User: Which surface of the target does the minibinder cover? The target is a GCN5-related N-acetyltransferase from Allomuricauda.

Target: MTRKVYEQFKDFEILAPQTDDSMAIASLHAQSWQENYRGVFSDRFLNHALIDDRLKIWTKRVNAPSSNQYILLAKQGNVLAGFLCAYMNDHPVYGTLLDNLHVATKYKGLGLGRHLMTMLARKIDNGENYNGMYLWVLEQNQEAIQFYERLGGSLVETVEGNDIGDRPFLKRRYHWKQLDALSGNQIKT

Starting binder: GLSPEQEENLRKLQRILRERGVTVRAEGKTFYLEPESKKVDLRRFVSFVATFALLFLGIDATVVLVN

Modelled complex:
């Protein structure tokens, strides 16, 4: 069966995941955590347990997706350049959860992260029960915070989380009430 | 040489791939992948092994497919 390409962005094909993608997603996610979360999680976790933790999660998500799960992969040839994972209509007030958005360091600065978010925004705008989109970002991740604020996200709250890694952390909720500018859907019929 | 933590990680890499039908053997910076059966497509593991070696072993690995 031929793999579906949703669209092309520059030299990237944007695709749905297949069973054999879980390893690539897990390794890219682990690389991102090693690069961004030193001092947040223990060195033992980041240098050893991290890859097992990410493989378990991504194997489950790819092989047994929740009914509201939405994953986009960006590939250049056989190389995974980035991915996005969302849960549609996850929150009654804040709408769709953008759970992960990661772009490999080699491919940063090409607009790929923004493009993946634009595709998610269009998906949300075309769906029923629209309440916008939200995400959690670790407080120490200033690069991501600046990126989301530039895209129009509004800080809602800062809370303690303990659901990932091996230590508690502070996370910020950012929310988009309206997605028109991000989705490009400026005119409604 | 590898640190004790890196040696644990090498055993982990070998376990992860063995669970998927691939034996991994490391000699210096070269990692040899051997399939348990001819039905296993070794090409799908190259990127993972190379990335794992860099992140968890500190090795810029050469990956060799043994068919």
């Amino acid at each position: 069966m031929t793999r579906k390409v949703y669209e092309q962005f520059k030299d990237f094909e944007i695709l749905a995941p297949q069973t054999d993608d879980s390893m690539a997603i897990a390794s890219l996610h682990a690389q991102s955590w090693q690069e961004n979360y030193r001092g947040v999680f223990s060195d033992r976790f980041l240098n050893h347990a991290l890859i097992d933790d990410r493989l378990k999660i991504w194997t489950k998500r790819v092989n047994a997706p929740s009914s509201n799960q939405y994953i986009l992969l960006a590939k250049q040839g056989n190389v995974l350049a980035g991915f996005l994972c969302a849960y549609m209509n996850d929150h009654p007030v804040y709408g769709t959860l953008l759970d992960n958005l990661h772009v490999a360091t080699k491919y940063k600065g090409l607009g790929l992260g923004r493009h993946l978010m634009t595709m998610l925004a269009r998906k949300i705008d075309n769906g029923e029960n629209y309440n916008g989109m939200y995400l959690w970002v670790l407080e120490q991740n200033q690069e991501a915070i600046q990126f989301y604020e530039r895209l129009g996200g509004s800080l809602v709250e800062t809370v303690e989380g303990n659901d990932i890694g091996d230590r508690p952390f502070l996370k910020r909720r950012y929310h988009w009430k309206q997605l028109d500018a991000l989705s490009g859907n400026q005119i409604k019929t | 040489g590898l640190s004790p933590e890196q040696e644990e990680n090498l055993r982990k890499l070998q376990r992860i791939l063995r669970e998927r039908g691939v034996t991994v053997r490391a000699e210096g910076k070269t990692f040899y992948l051997e399939p348990e059966s001819k039905k296993v497509d070794l090409r799908r593991f190259v990127s993972f092994v190379a990335t794992f070696a860099l992140l968890f072993l500190g090795i810029d690995a050469t990956v060799v497919l043994v068919n």

Reply: Its two helices lie across a helical face that includes the target's greasy Met23, Ile51 and Leu55, bordered by polar Asp20, His48 and Asp52. All structures and binding outcomes here are computed, and none has been measured.

User: Take Glu5Lys, Arg15Lys and Thr51Tyr. Glu5 and Arg15 form salt bridges with target Arg44 and Asp52, and Thr51 touches target Ser27. Could this cost the binder some grip?

Reply: Yes, the predicted grip loosens greatly, leaving no reliable placement. Charge reversal at 5 or bulk at 51 may be responsible. The starting design remains the parent.

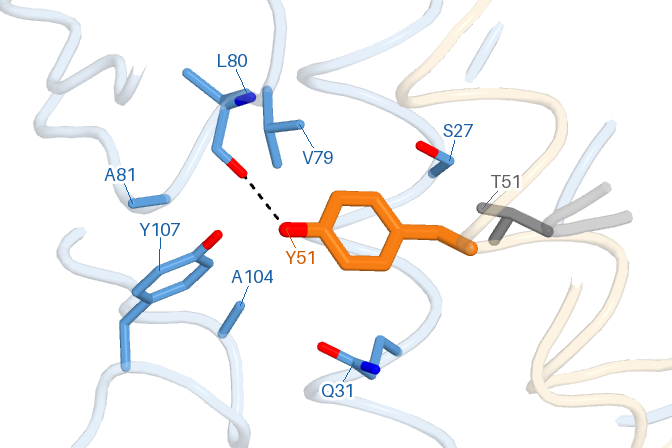
Thr51Tyr near target Ser27 and Leu80, with the old side chain gray, the new one orange and target residues blue. Dashes in these pictures mark polar contacts in a single prediction; the text follows the consensus of the predictions, so the two can differ.

User: Is Phe48Ser with Leu55His and Phe56Asn an improvement? Phe48 covers target Met23, Ser27, Ile51 and Leu55; binder Leu55 touches target Gln31 and Gln34; Phe56 touches target Asn47 and Ile51.

Reply: Yes, a predicted improvement, and the new parent. The binder shifts: Ser48 and His55 hydrogen-bond to the backbone of target Asp20 and Leu80 respectively, and Asn56 to target Ser27. These bonds may offset the lost aromatic packing.

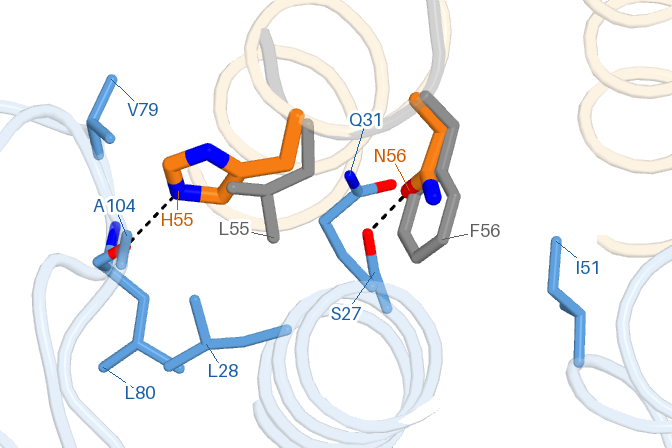
Leu55His and Phe56Asn near target Ser27, Leu28 and Leu80.

User: Leu13 touches target Met23, Arg20 grazes target Leu55 and Thr59, and Arg44 pairs with target Asp20. Do Leu13Ile, Arg20Lys and Arg44Tyr improve or worsen binding?

Reply: They sharply worsen predicted binding. Ile13 keeps its contact, but Lys20 finds no steady partner. Tyr44 touches target Asp20 without the salt bridge, a plausible cost.

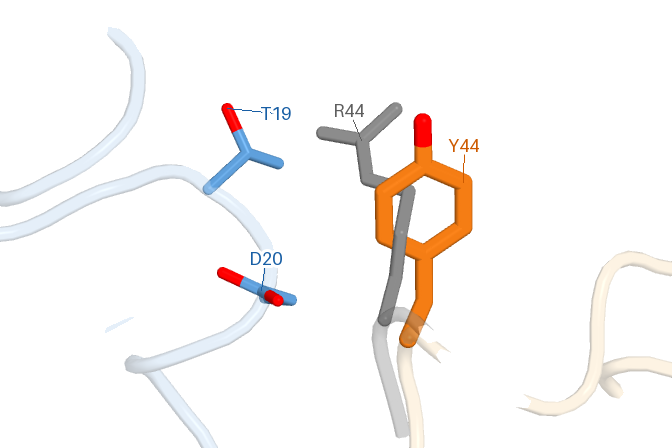
Arg44Tyr beside target Thr19 and Asp20.

User: Should Glu5Pro, Leu17Phe and Ser47Arg keep, gain or lose binding? Glu5 now only skims the target, Leu17 touches target Met23, and Ser47 hydrogen-bonds to target Lys75 and the Asn78 backbone.

Reply: A heavy loss is expected, with no dependable pose. Arginine may crowd serine's site and repel target Lys75, while proline could disturb the first helix.

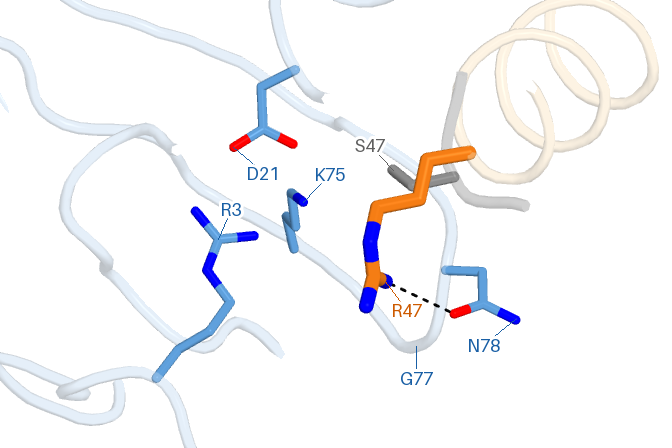
Ser47Arg near target Lys75 and Asn78.

User: Could Arg20Glu, Ser47Ile and Leu54Ile weaken the grip? Arg20 and Ser47 sit as before, and Leu54 rests on target Val79.

Reply: Yes, severely, in the prediction. The binder relocates, putting Glu20 against target Val93 and Ile47 against target Asn89 and Glu128, with Ile54 unengaged. Losing serine's hydrogen bonds may help dislodge it.

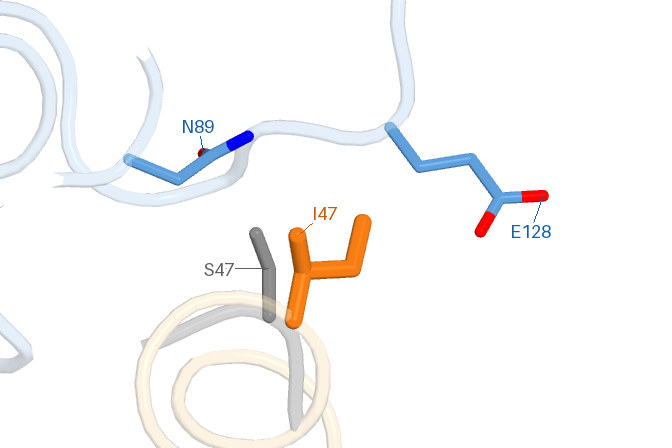
Ser47Ile with target Asn89 and Glu128.

User: Does Leu13Ile with Arg44Leu, at the contacts with target Met23 and Asp20, beat the parent?

Reply: No, it is a big predicted step backward, without a trustworthy pose. Leucine cannot pair with aspartate, though Ile13 may share the blame.

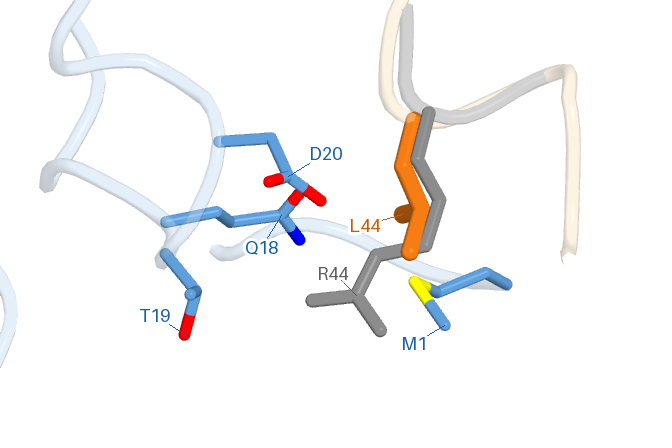
Arg44Leu near target Asp20.

User: Glu8 and Lys12 hydrogen-bond to target His48, and Phe52 covers target Met23 and Ile51. Do Glu8Asp, Lys12Ile and Phe52Ile help or hurt?

Reply: They hurt predicted binding badly, and no clear pose emerges. Aspartate may be too short to reach the histidine, and isoleucine may fit the ring's space poorly.

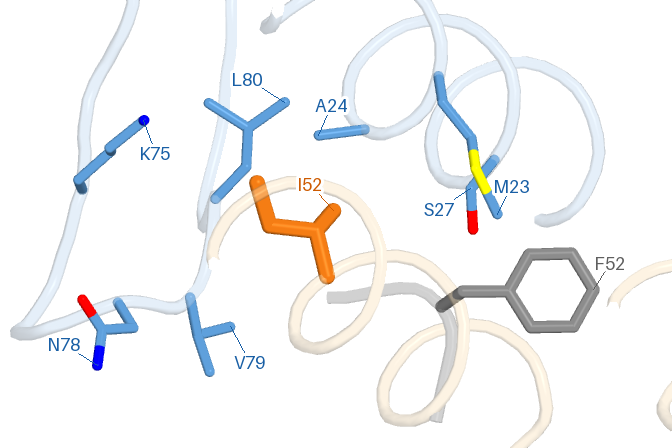
Phe52Ile near target Met23 and Ser27.

User: His55 touches target Leu28 and bonds to the Leu80 backbone, while Asn56 bonds to target Ser27. Would His55Val with Asn56Phe keep, gain or lose binding?

Reply: A large gain is expected, making this the parent. Val55 meets target Gln31, and the restored Phe56 spreads over target Ser27, Ala30 and Ile51. Nonpolar packing apparently outweighs the surrendered hydrogen bonds, though neither change is tested alone.

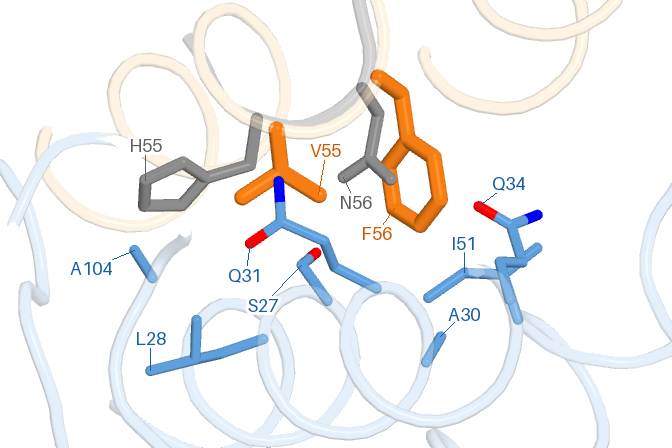
His55Val and Asn56Phe near target Ser27, Ala30, Gln31 and Ile51.

User: Could Glu5Asp, Arg15Tyr and Arg44Tyr cost some grip? Glu5 brushes target Asn47, Arg15 pairs with target Asp52, and Arg44 lies against target Asp20.

Reply: Yes, the modelled grip is far looser, with no settled placement. Removing positive charge beside both aspartates is a likely cause.

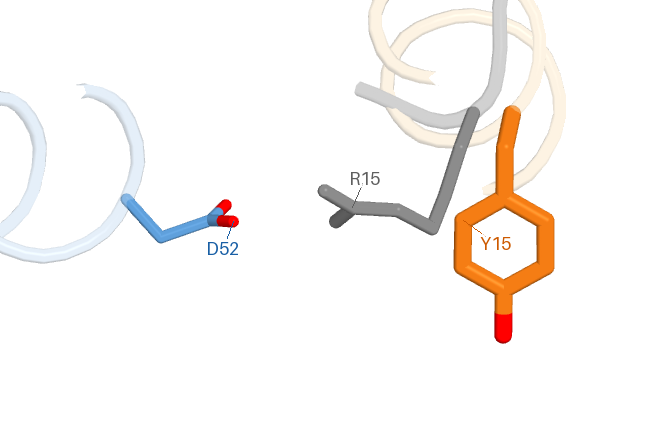
Arg15Tyr beside target Asp52.

User: Is Glu8Pro with Leu13Ile an improvement? Glu8 bonds to target His48, and Leu13 now hardly reaches target Met23.

Reply: No, a predicted step backward. Ile13 gains packing on that methionine, but Pro8 has no lasting contact. The missing hydrogen bond or helix strain could explain it.

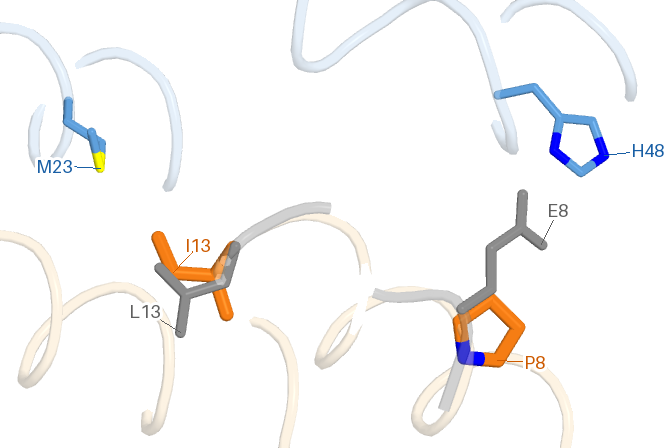
Leu13Ile and Glu8Pro with target Met23 and His48.

User: Do Lys12Thr, Ser48Phe and Phe52Tyr improve or worsen things? Lys12 bonds to the backbone of target Asn47 and His48, Ser48 to that of target Asp20, and both Ser48 and Phe52 touch target Met23.

Reply: They improve predicted binding, and this mutant becomes the parent. Phe48 lies on target Met23, while Thr12 and Tyr52 make only glancing contacts. Elsewhere, Ile16 picks up target Ile51 and Arg20 reaches target Met23. Burying that methionine under a ring may help, but the contacts don't fully explain the gain.

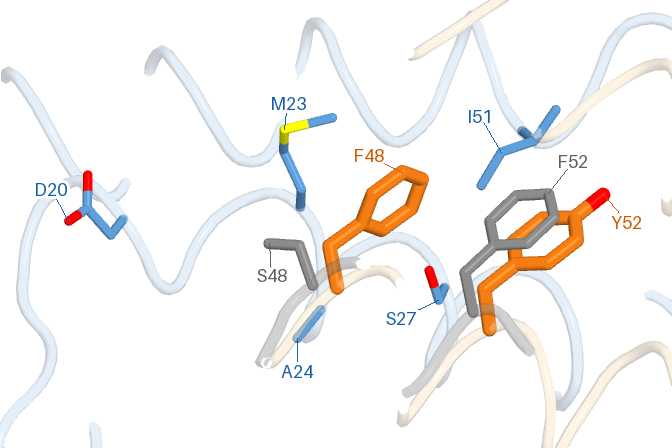
Ser48Phe and Phe52Tyr near target Met23, Ser27 and Ile51.

User: Would Glu8Leu and Arg20Ser, at the contacts with target His48 and Met23, keep, gain or lose binding?

Reply: They are expected to lose binding. Neither new residue holds a contact, presumably because leucine's side chain cannot hydrogen-bond and serine is too short.

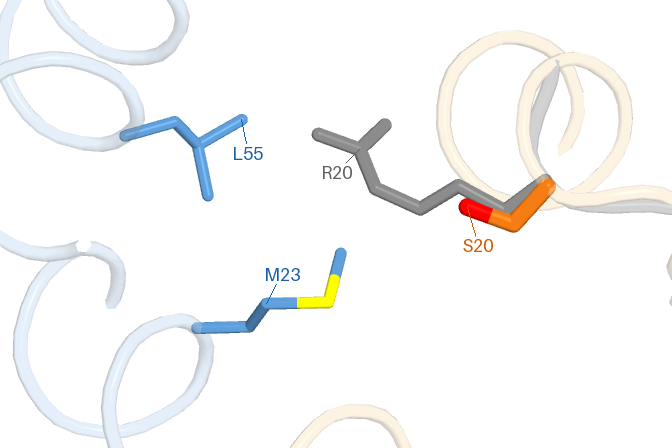
Arg20Ser near target Met23 and Leu55.

User: Could Thr12Phe, Ile16Thr and Thr51Glu loosen the grip? Thr12 grazes target Ile51, and Ile16 packs against target Ile51 and Leu55. Thr51 nestles against target Ala24 and Leu80, bonding to the latter's backbone.

Reply: Yes, the predicted grip is much weaker and the pose uncertain. Glutamate may be too long and charged for threonine's niche, and Thr16 offers less greasy surface.

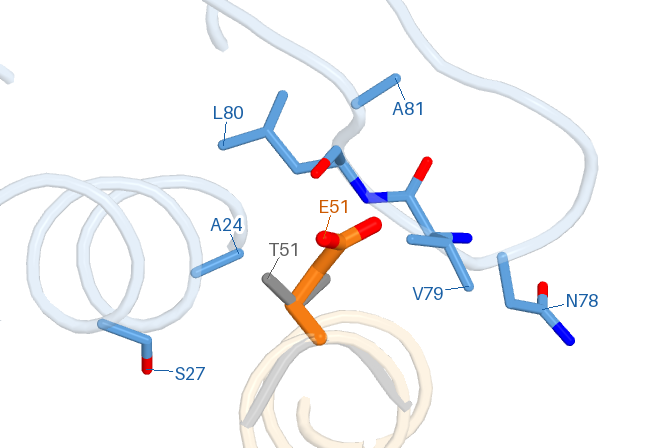
Thr51Glu near target Ala24 and Leu80.

User: Arg20 rests on target Met23, and Asp60 forms a salt bridge with target Lys106. Does Arg20Phe with Asp60Lys improve on the parent?

Reply: No, it is predicted to fall far behind, with no credible pose. Lys60 probably turns attraction into repulsion, though the ring at 20 may also fit poorly.

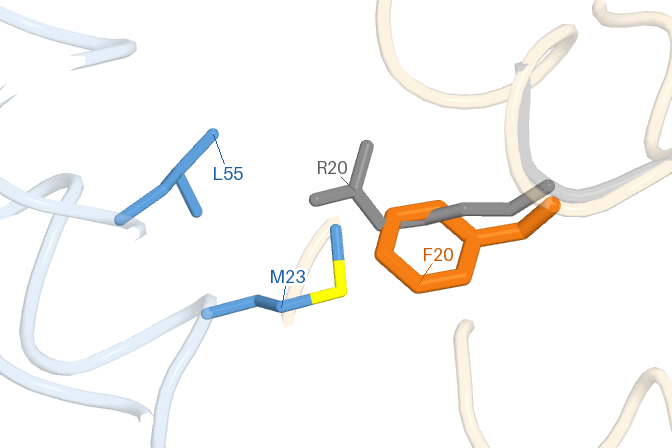
Arg20Phe near target Met23 and Leu55.

User: Do Ile16Pro, Tyr52Phe and Phe56Gly help or hurt? Ile16 covers target Ile51 and Leu55, Tyr52 skims target Ser27 and Ile51, and Phe56 covers target Ser27, Ala30 and Gln31.

Reply: They greatly worsen predicted binding, leaving the placement unresolved. Proline and glycine both tend to destabilize helices, and here they would also strip away packing.

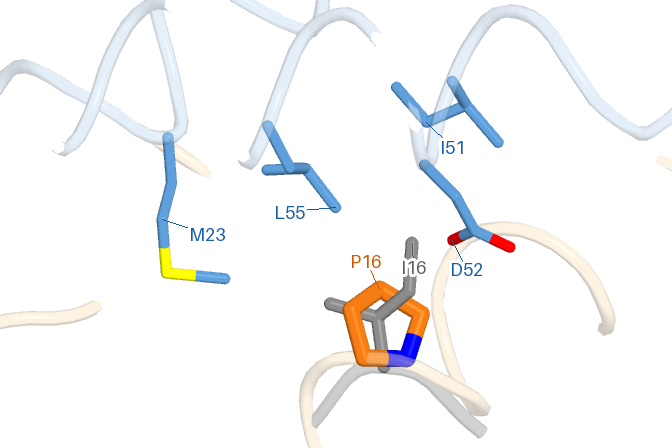
Ile16Pro near target Ile51 and Leu55.

User: From those same contacts, should Ile16Arg with Tyr52His keep, gain or lose binding?

Reply: A steep loss is expected. Arg16 pairs with target Asp52 and still touches target Leu55, while His52 hydrogen-bonds to target Ser27. These polar gains apparently cannot replace the packing on target Ile51.

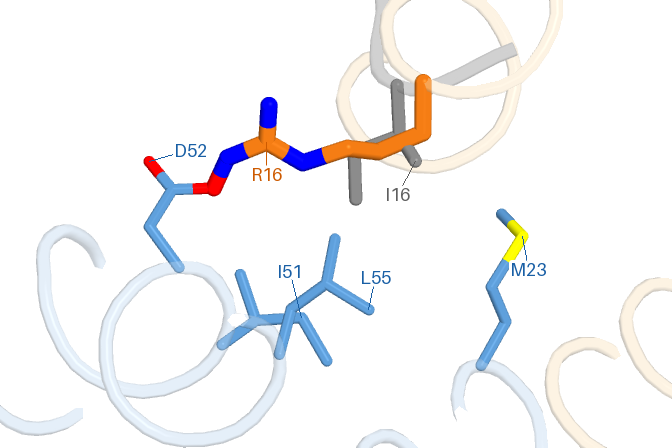
Ile16Arg near target Ile51, Asp52 and Leu55.

User: Could Arg20Ile, Arg44Glu and Ala50Val cost some grip? The old residues meet target Met23, Asp20 and Asn78, respectively.

Reply: Yes, a great deal in the model, which gives no reliable pose. Glu44 probably repels target Asp20, and valine may crowd alanine's spot.

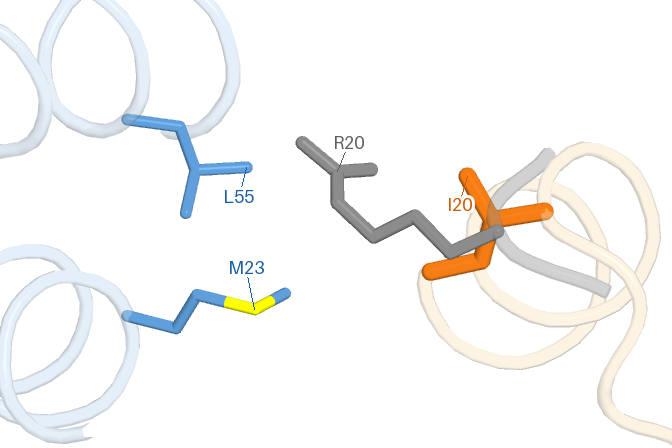
Arg20Ile near target Met23 and Leu55.

User: Which design comes out best, and what does this target want?

Reply: The best is the mutant that introduced Lys12Thr, Ser48Phe and Phe52Tyr: GLSPEQEENLRTLQRILRERGVTVRAEGKTFYLEPESKKVDLRRFVSFVATYALVFLGIDATVVLVN

It has a confidently modelled interface and far better predicted binding than the start. With both phenylalanines restored, its net changes are Lys12Thr, Phe52Tyr and Leu55Val.

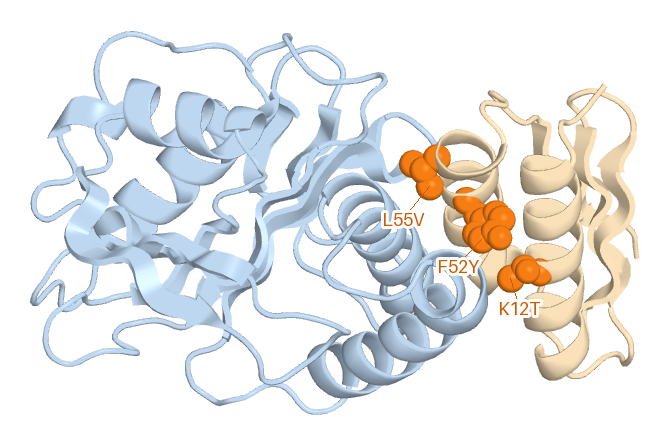
The final complex, with the target pale blue, the binder pale orange and side chains that differ from the start as orange spheres.

Because changes come in groups, preferences at single positions are inferences. The predictions favor a nonpolar center: Phe45 and Phe48 on target Met23, Ile16 on target Ile51 and Leu55, and Val55 and Phe56 around target Ser27 and Gln31. Small hydroxyl side chains suit binder positions 47 and 51, which bond to the backbone of target Asn78 and Leu80.

Around the edge, they favor Arg15 and Arg44 opposite target Asp52 and Asp20, Asp60 opposite target Lys106, Glu8 reaching target His48, and Arg20 lying along target Met23. They argue against reversing or removing those charges, enlarging 47 or 51, making 16 polar, and putting proline or glycine in the helices.